Biochemist: What is the target, and what are we starting from?

Structural biologist: It is a DUF4142 domain-containing protein from Comamonadaceae, possibly just one domain, and the binder is a nanobody. Structures and binding effects alike are computed, not measured, and may be mistaken.

Biochemist: The target sequence is MQKTFIALALFTATGLAFAAVDKADQKFMEKAAGGNMAEVEVGKMVEGKAQDASVKAFGSTLVKDHSAANDELKALASSKGVTLPSSLPRDEQKKVDKLNKSKHFEKDFVKDSVKDHKKDIKEFEKASKDAKDPDVKAWATKTLPTLQAHLQTAEGLEKDVKGK

The starting nanobody, numbered sequentially, is QVQLQESGGGSVQAGGSLTLSCAASGYTGLIIVMGWFRQAPGKENEGVAAINYDGSRITYADSVKGRFTISRDNAKDTVYLRMNSLKPEDTAIYYCASRILSVRTLRKEVYWGQGTQVTVSS

This is the structural model for those sequences.
């Protein structure tokens, strides 16, 4: 059944004519894309190298959640005409390579994950409040709980790894 | 398969209250807007209320302002319509709708529920 309707403004547009996405919003999206790609790469490495079952499972969670988040971000960028990185940025690749060579792989991964997710949570909290594009703001709001759950898991693992 | 599942419809006397809910499932992408439309017998569909994902933008039809409240619970992908001070004129089939940015098509598409009946007797 095709439904016709008297328009509610929110269903037809965001309430403004499409202006170019603000530069701060574009930078947030670009950084988030690079971060998602790095987390997927690290998660795959953890799946292959980690021996602790809980650490390995967290790696799998990072692959799943950051892949899904990045698929959403790609769709959002496409709808806004924003170009995202197509490959892992050089600075992120250096961090991944350094972790791969670590003599204390699991401890360094978990420590890095706590640090990186704390930083990301602050950036996503800011975007969820301050982004000018309502869809960027909504995406930041949607993604934030996932990052918080990741941080909680990483902090638990950090305590466990220290005890070994 | 995207599904919008309404519940909470029913019959109530004028002056009464009902709360409708609509849960979204089976989508891949970003919910942009969820809202409610209604169709009374012999009339066109009309928008009732809509809310964006973070709740920062809410729209109501003039006929329901002050009586209806839309809200959402993002953890459950659910939107609610609390309807107070109901009038016989509010009798209609209420449809949940959502505009979703699809990761498959890269387009914003509108999806509809099957509708739930609200009947207000005098």

Where does it sit?

Structural biologist: Its framework and CDRs cradle the target's greasy N-terminal stretch, including Phe5, Leu10 and Phe11. The CDRs also reach two helical patches, around Ala75 and Trp139.

Biochemist: The first mutant combines V33N, N52G and V103A. What do those residues touch?

Structural biologist: Val33 rests on the target's Leu10 and Phe11, Asn52 grazes Leu10, and Val103 meets Asp71 and Glu72. The result is a large predicted loss, with no reliable pose. Weakening two nonpolar contacts may be responsible, but the swaps can't be separated.

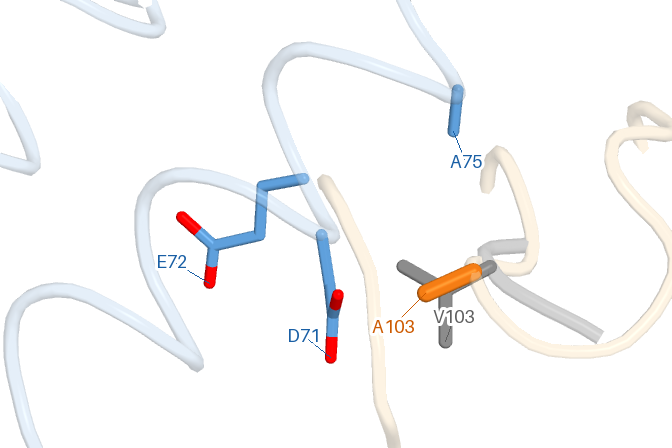
V103A near target Asp71, Glu72 and Ala75, with the old side chain gray, the new one orange and target residues blue. Dashes in these pictures mark polar contacts in a single prediction; the description keeps to bonds found in a majority of the models.

Biochemist: What about I51F with K108H?

Structural biologist: Ile51 skims the target's Leu10, while Lys108 forms a salt bridge with Asp135, close to the like-charged Lys80. This is a predicted loss. Phe51 adds no contact, His108 only brushes Ser79, and backbone hydrogen bonds to Ile6 and Lys142 disappear. Giving up the salt bridge plausibly contributes.

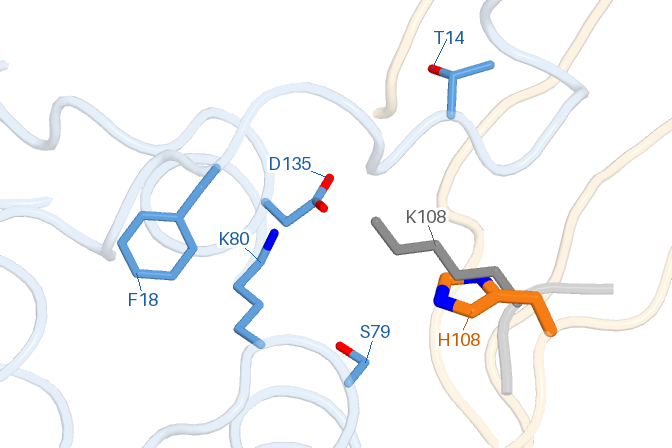
K108H with target Ser79, Lys80 and Asp135.

Biochemist: And V103L alone?

Structural biologist: Val103 lies against the target's Asp71 and Glu72, and lengthening it brings a predicted loss. Leucine keeps only Asp71. The binder's Ile32 gains contact with Asp135, but Gly29 loses its hydrogen bond to Lys142, so the extra bulk may shift the binder.

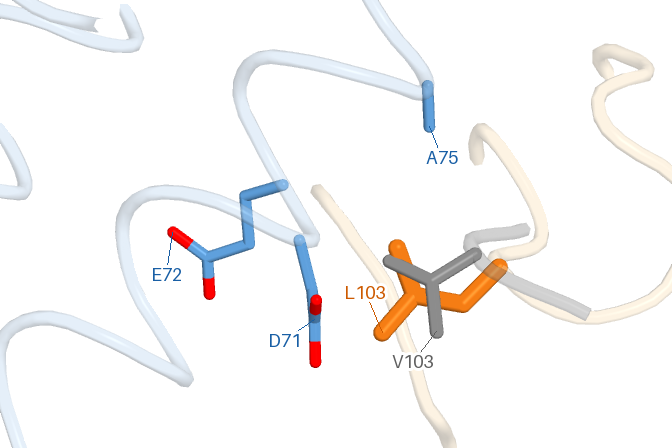
V103L beside target Asp71, Glu72 and Ala75.

Biochemist: What does G29D do?

Structural biologist: Gly29, in CDR1, hydrogen-bonds through its backbone to the target's Lys142. The predicted loss is large, and no convincing complex forms. The loop may need glycine's flexibility or small size.

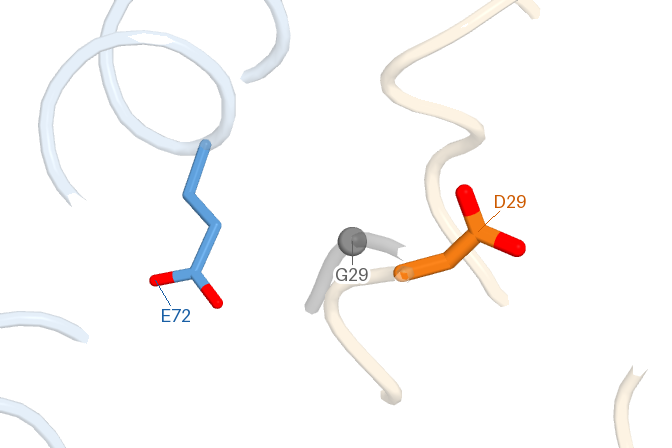
G29D near target Glu72.

Biochemist: How about I32L and M34R together?

Structural biologist: Ile32 only brushes the target's Asp135, as Met34 does Phe11. The pair gives a predicted gain and becomes the current lead. Leu32 settles against Asp135, while Arg34 stays peripheral. Leucine's different branching may fit better, though neither swap is tested alone.

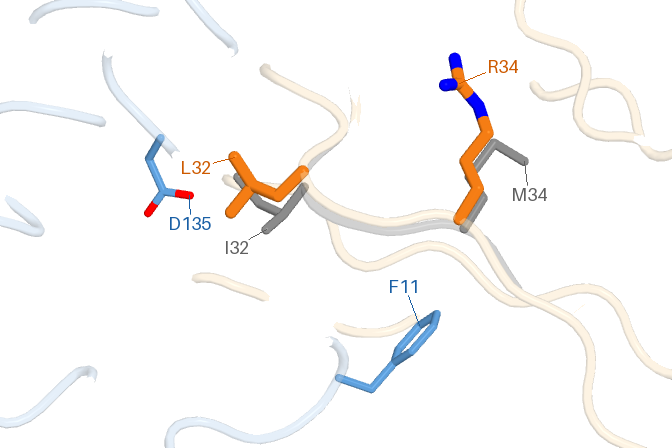
I32L and M34R with target Phe11 and Asp135.

Biochemist: Next, R99K and L101Q in CDR3?

Structural biologist: Arg99 leans on the target's Phe11 and hydrogen-bonds to the Thr12 backbone; Leu101 covers Ala75 and Leu76. A large predicted loss follows, leaving the pose uncertain. Lysine keeps the charge but lacks arginine's flat hydrogen-bonding group, and glutamine is polar for a greasy patch. Either could matter.

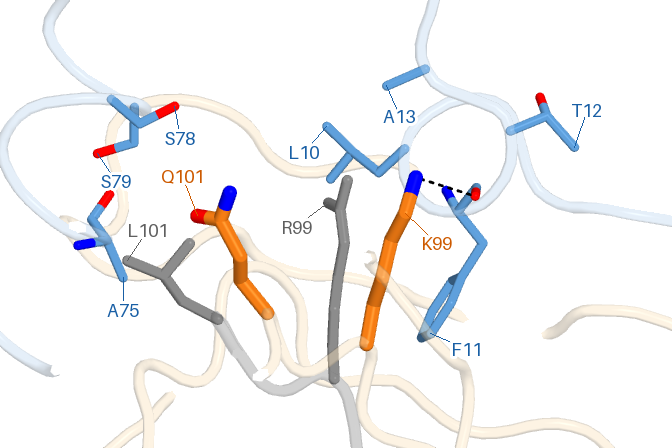
R99K and L101Q with target Phe11, Thr12 and Ala75.

Biochemist: What happens with L30V and Y53E?

Structural biologist: Leu30 contacts the target's Trp139 and Lys142, and Tyr53 spans Ala138, Thr141 and Lys142. They produce a large predicted loss, without a dependable pose. Both swaps shrink side chains on the same helix, probably stripping away packing.

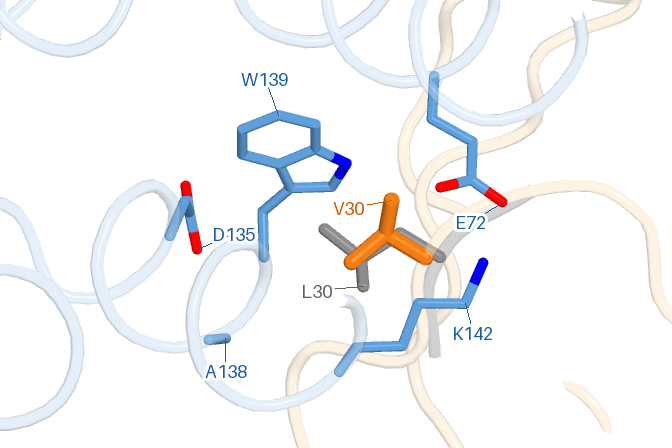
L30V near target Ala138, Trp139 and Lys142.

Biochemist: And L30I?

Structural biologist: It replaces the same leucine on the target's Trp139 and Lys142. Here we get a predicted gain, so Ile30 joins Leu32 and Arg34 in the current lead. It keeps Trp139 and trades Lys142 for Glu72, although the binder's Glu46 slips off Ile6. Isoleucine's shape may bridge the two helices better at the same size.

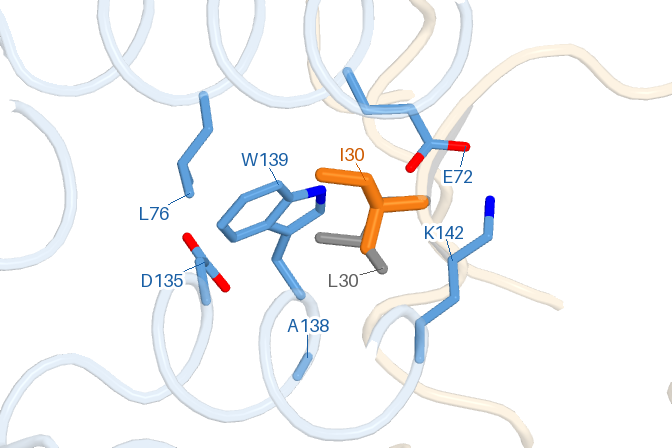
L30I among target Glu72, Trp139 and Lys142.

Biochemist: What about V110I?

Structural biologist: Val110 sits on the target's Phe11. The prediction is essentially unchanged, and the current lead stays. Isoleucine keeps that contact; the binder's Arg99 gains a hydrogen bond to the Phe11 backbone, while its Trp112 leaves Phe5. Those changes may cancel.

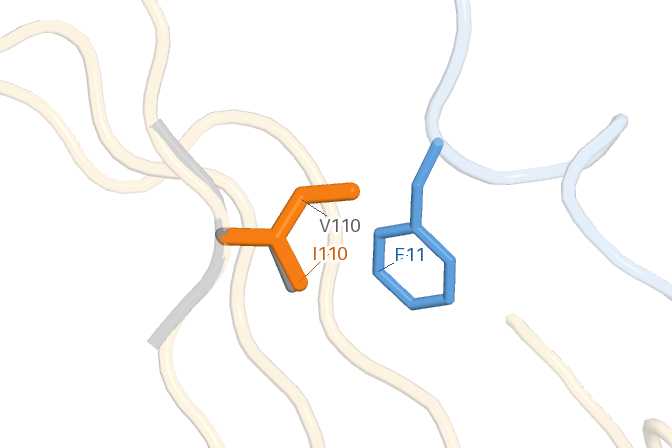
V110I against target Phe11.

Biochemist: Now Y27R, G29R and L101W?

Structural biologist: Tyr27 has no lasting contact, Gly29 bonds to the target's Lys142, and Leu101 covers Ala75 and Leu76. The mutant shows a large predicted loss and no settled pose. Replacing glycine may again disturb CDR1, or tryptophan may crowd the helix.

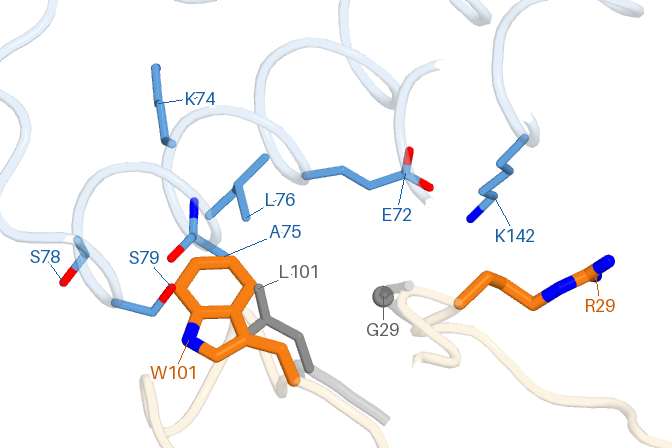
L101W and G29R, overlaid on the earlier pose, with target Ala75, Leu76 and Lys142.

Biochemist: And V103L on the current lead?

Structural biologist: Val103 still touches the target's Asp71 and Glu72. This time the predicted loss is large, with no trustworthy placement. Leucine fares poorly in both backgrounds, suggesting this spot suits valine's compact shape.

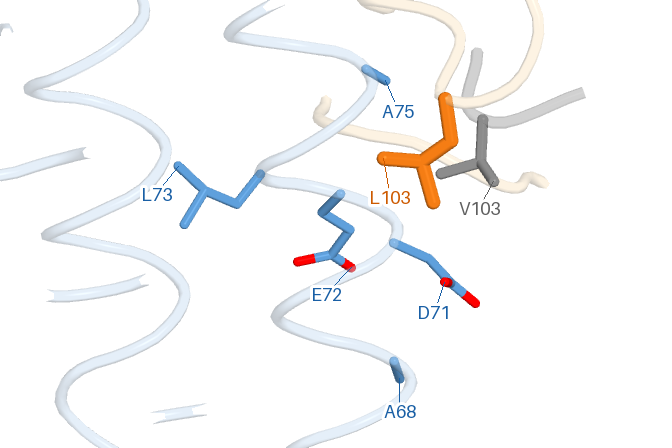
V103L, overlaid on the earlier pose, with target Asp71, Glu72 and Ala75.

Biochemist: What does D54F do?

Structural biologist: Asp54, in CDR2, lies against the target's Lys137 and Thr141, forming a salt bridge with the lysine. It is a large predicted loss, and the binder finds no clear position. A bulky, uncharged ring probably suits this polar spot badly.

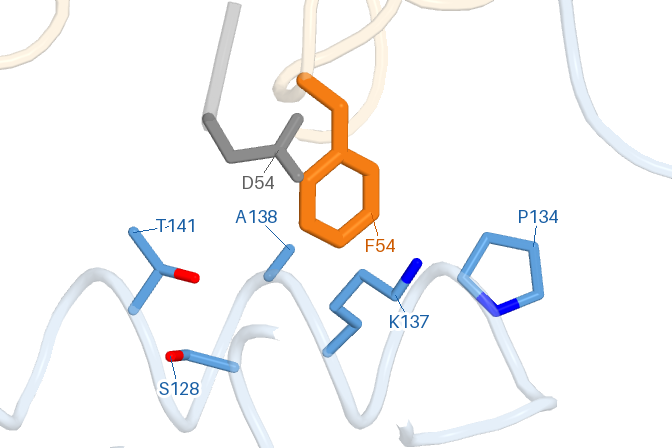
D54F near target Lys137 and Thr141.

Biochemist: How do N52G, L106Q and V110I fare together?

Structural biologist: Asn52 grazes the target's Leu10, Leu106 touches Ala75, and Val110 sits on Phe11. They yield a predicted gain, and all three enter the current lead. Gln106 keeps Ala75 and adds packing and a hydrogen bond with Ser78, while Gly52 and Ile110 keep their predecessors' contacts. Elsewhere, the binder's Glu46 regains Ile6 and Arg57 reaches Pro134. The new hydrogen bond is a plausible cause, especially as V110I alone is neutral, but it isn't isolated.

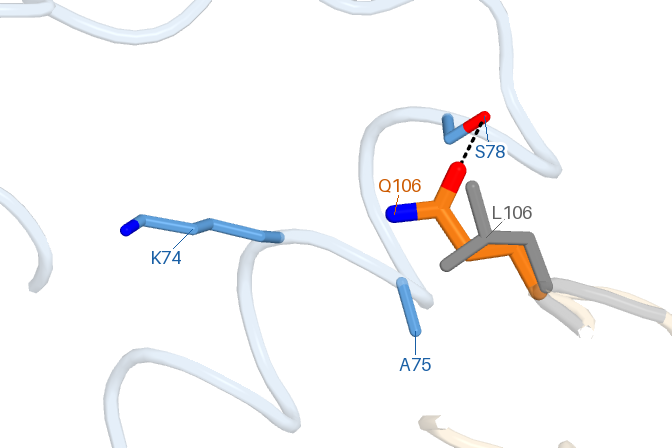
L106Q with target Lys74, Ala75 and Ser78.

Biochemist: What about L32K, D54Q and R57F?

Structural biologist: Leu32 meets the target's Asp135, Asp54 touches Lys137 and Thr141, and Arg57 spans Leu10 and Pro134. The outcome is a large predicted loss, with no credible pose. Removing the negative charge near Lys137 may hurt, as with D54F, although the current lead shows no salt bridge there and the other swaps could contribute.

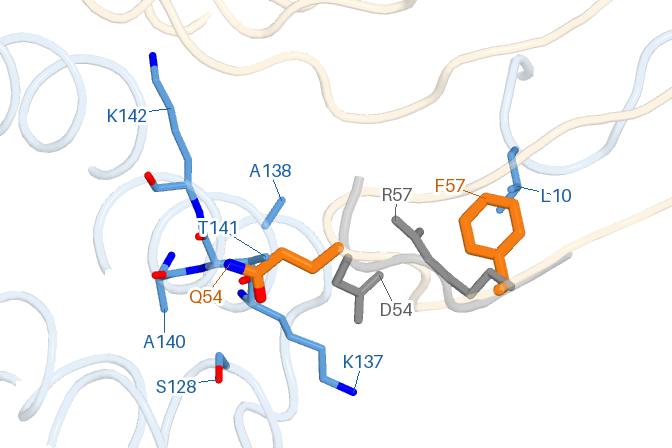
R57F and D54Q, overlaid on the earlier pose, with target Leu10, Lys137 and Thr141.

Biochemist: And L32M with T59H?

Structural biologist: Leu32 rests on the target's Asp135, and Thr59 skims Leu8. A predicted loss results. Met32 keeps Asp135 and His59 reaches Leu10, but the binder's Ala50 loses Leu10, and its Asn45 and Glu46 let go of Ile6. Histidine may nudge the N-terminal stretch out of place.

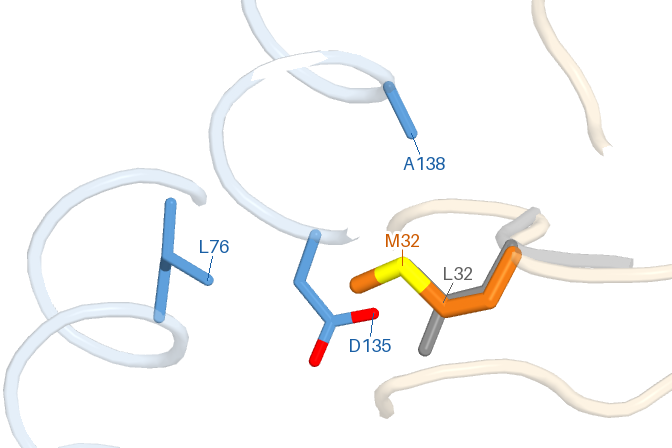
L32M near target Leu76, Asp135 and Ala138.

Biochemist: What happens with I30E and V33I?

Structural biologist: Ile30 now contacts the target's Glu72, Ala138 and Trp139, and Val33 rests on Leu10 and Phe11. The predicted loss is large, and the pose is unresolved. Glutamate would put a negative charge beside Glu72 in place of nonpolar packing, and isoleucine may overfill position 33.

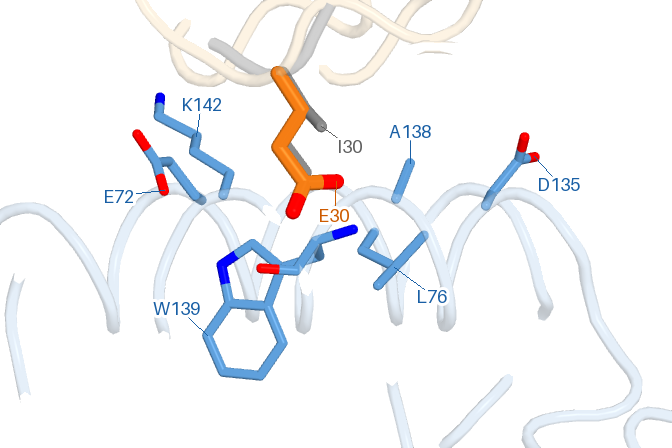
I30E, overlaid on the earlier pose, with target Glu72, Ala138 and Trp139.

Biochemist: Which design comes out best overall?

Structural biologist: The one carrying L30I, I32L, M34R, N52G, L106Q and V110I, a large predicted gain over the start with a confidently modelled interface. Its sequence is QVQLQESGGGSVQAGGSLTLSCAASGYTGIILVRGWFRQAPGKENEGVAAIGYDGSRITYADSVKGRFTISRDNAKDTVYLRMNSLKPEDTAIYYCASRILSVRTQRKEIYWGQGTQVTVSS

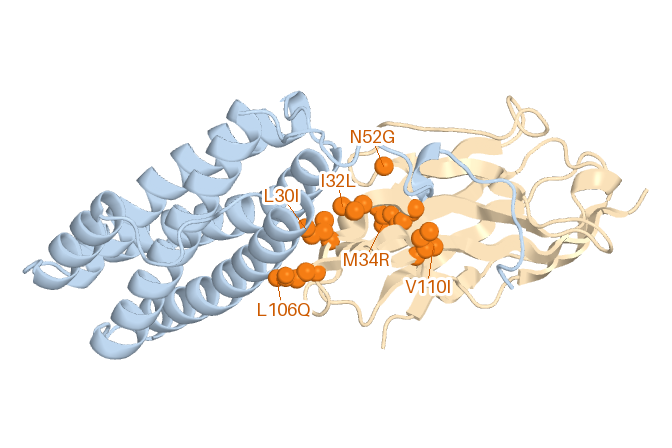
The final complex, with the target pale blue, the binder pale orange and side chains that differ from the start as orange spheres.

Biochemist: So what does this target want from a binder?

Structural biologist: The predictions favor a largely nonpolar cradle for its Leu10 and Phe11, built from the binder's Val33, Phe37, Ala50, Ala97 and Ile110, or valine there. Arg99 adds packing and a hydrogen bond, and the backbones of Asn45 and Gly47 pair with the target's Ile6.

On the helices, they favor medium aliphatic side chains: Ile30 on the target's Trp139, Leu32 on Asp135, Leu101 on Ala75 and Leu76, and Val103 on Asp71 and Glu72. Gly29 and Tyr53 meet the target's Lys142, while polar Asp54, Gln106 and Lys108 face its Lys137, Ser78 and Asp135, respectively.

The clearest things to avoid, each a predicted loss on its own, are aspartate at 29, phenylalanine at 54 and leucine at 103. The combined swaps also caution, less firmly, against charge at 30, resizing 33, and replacing Tyr53, Arg99, Leu101 or Lys108.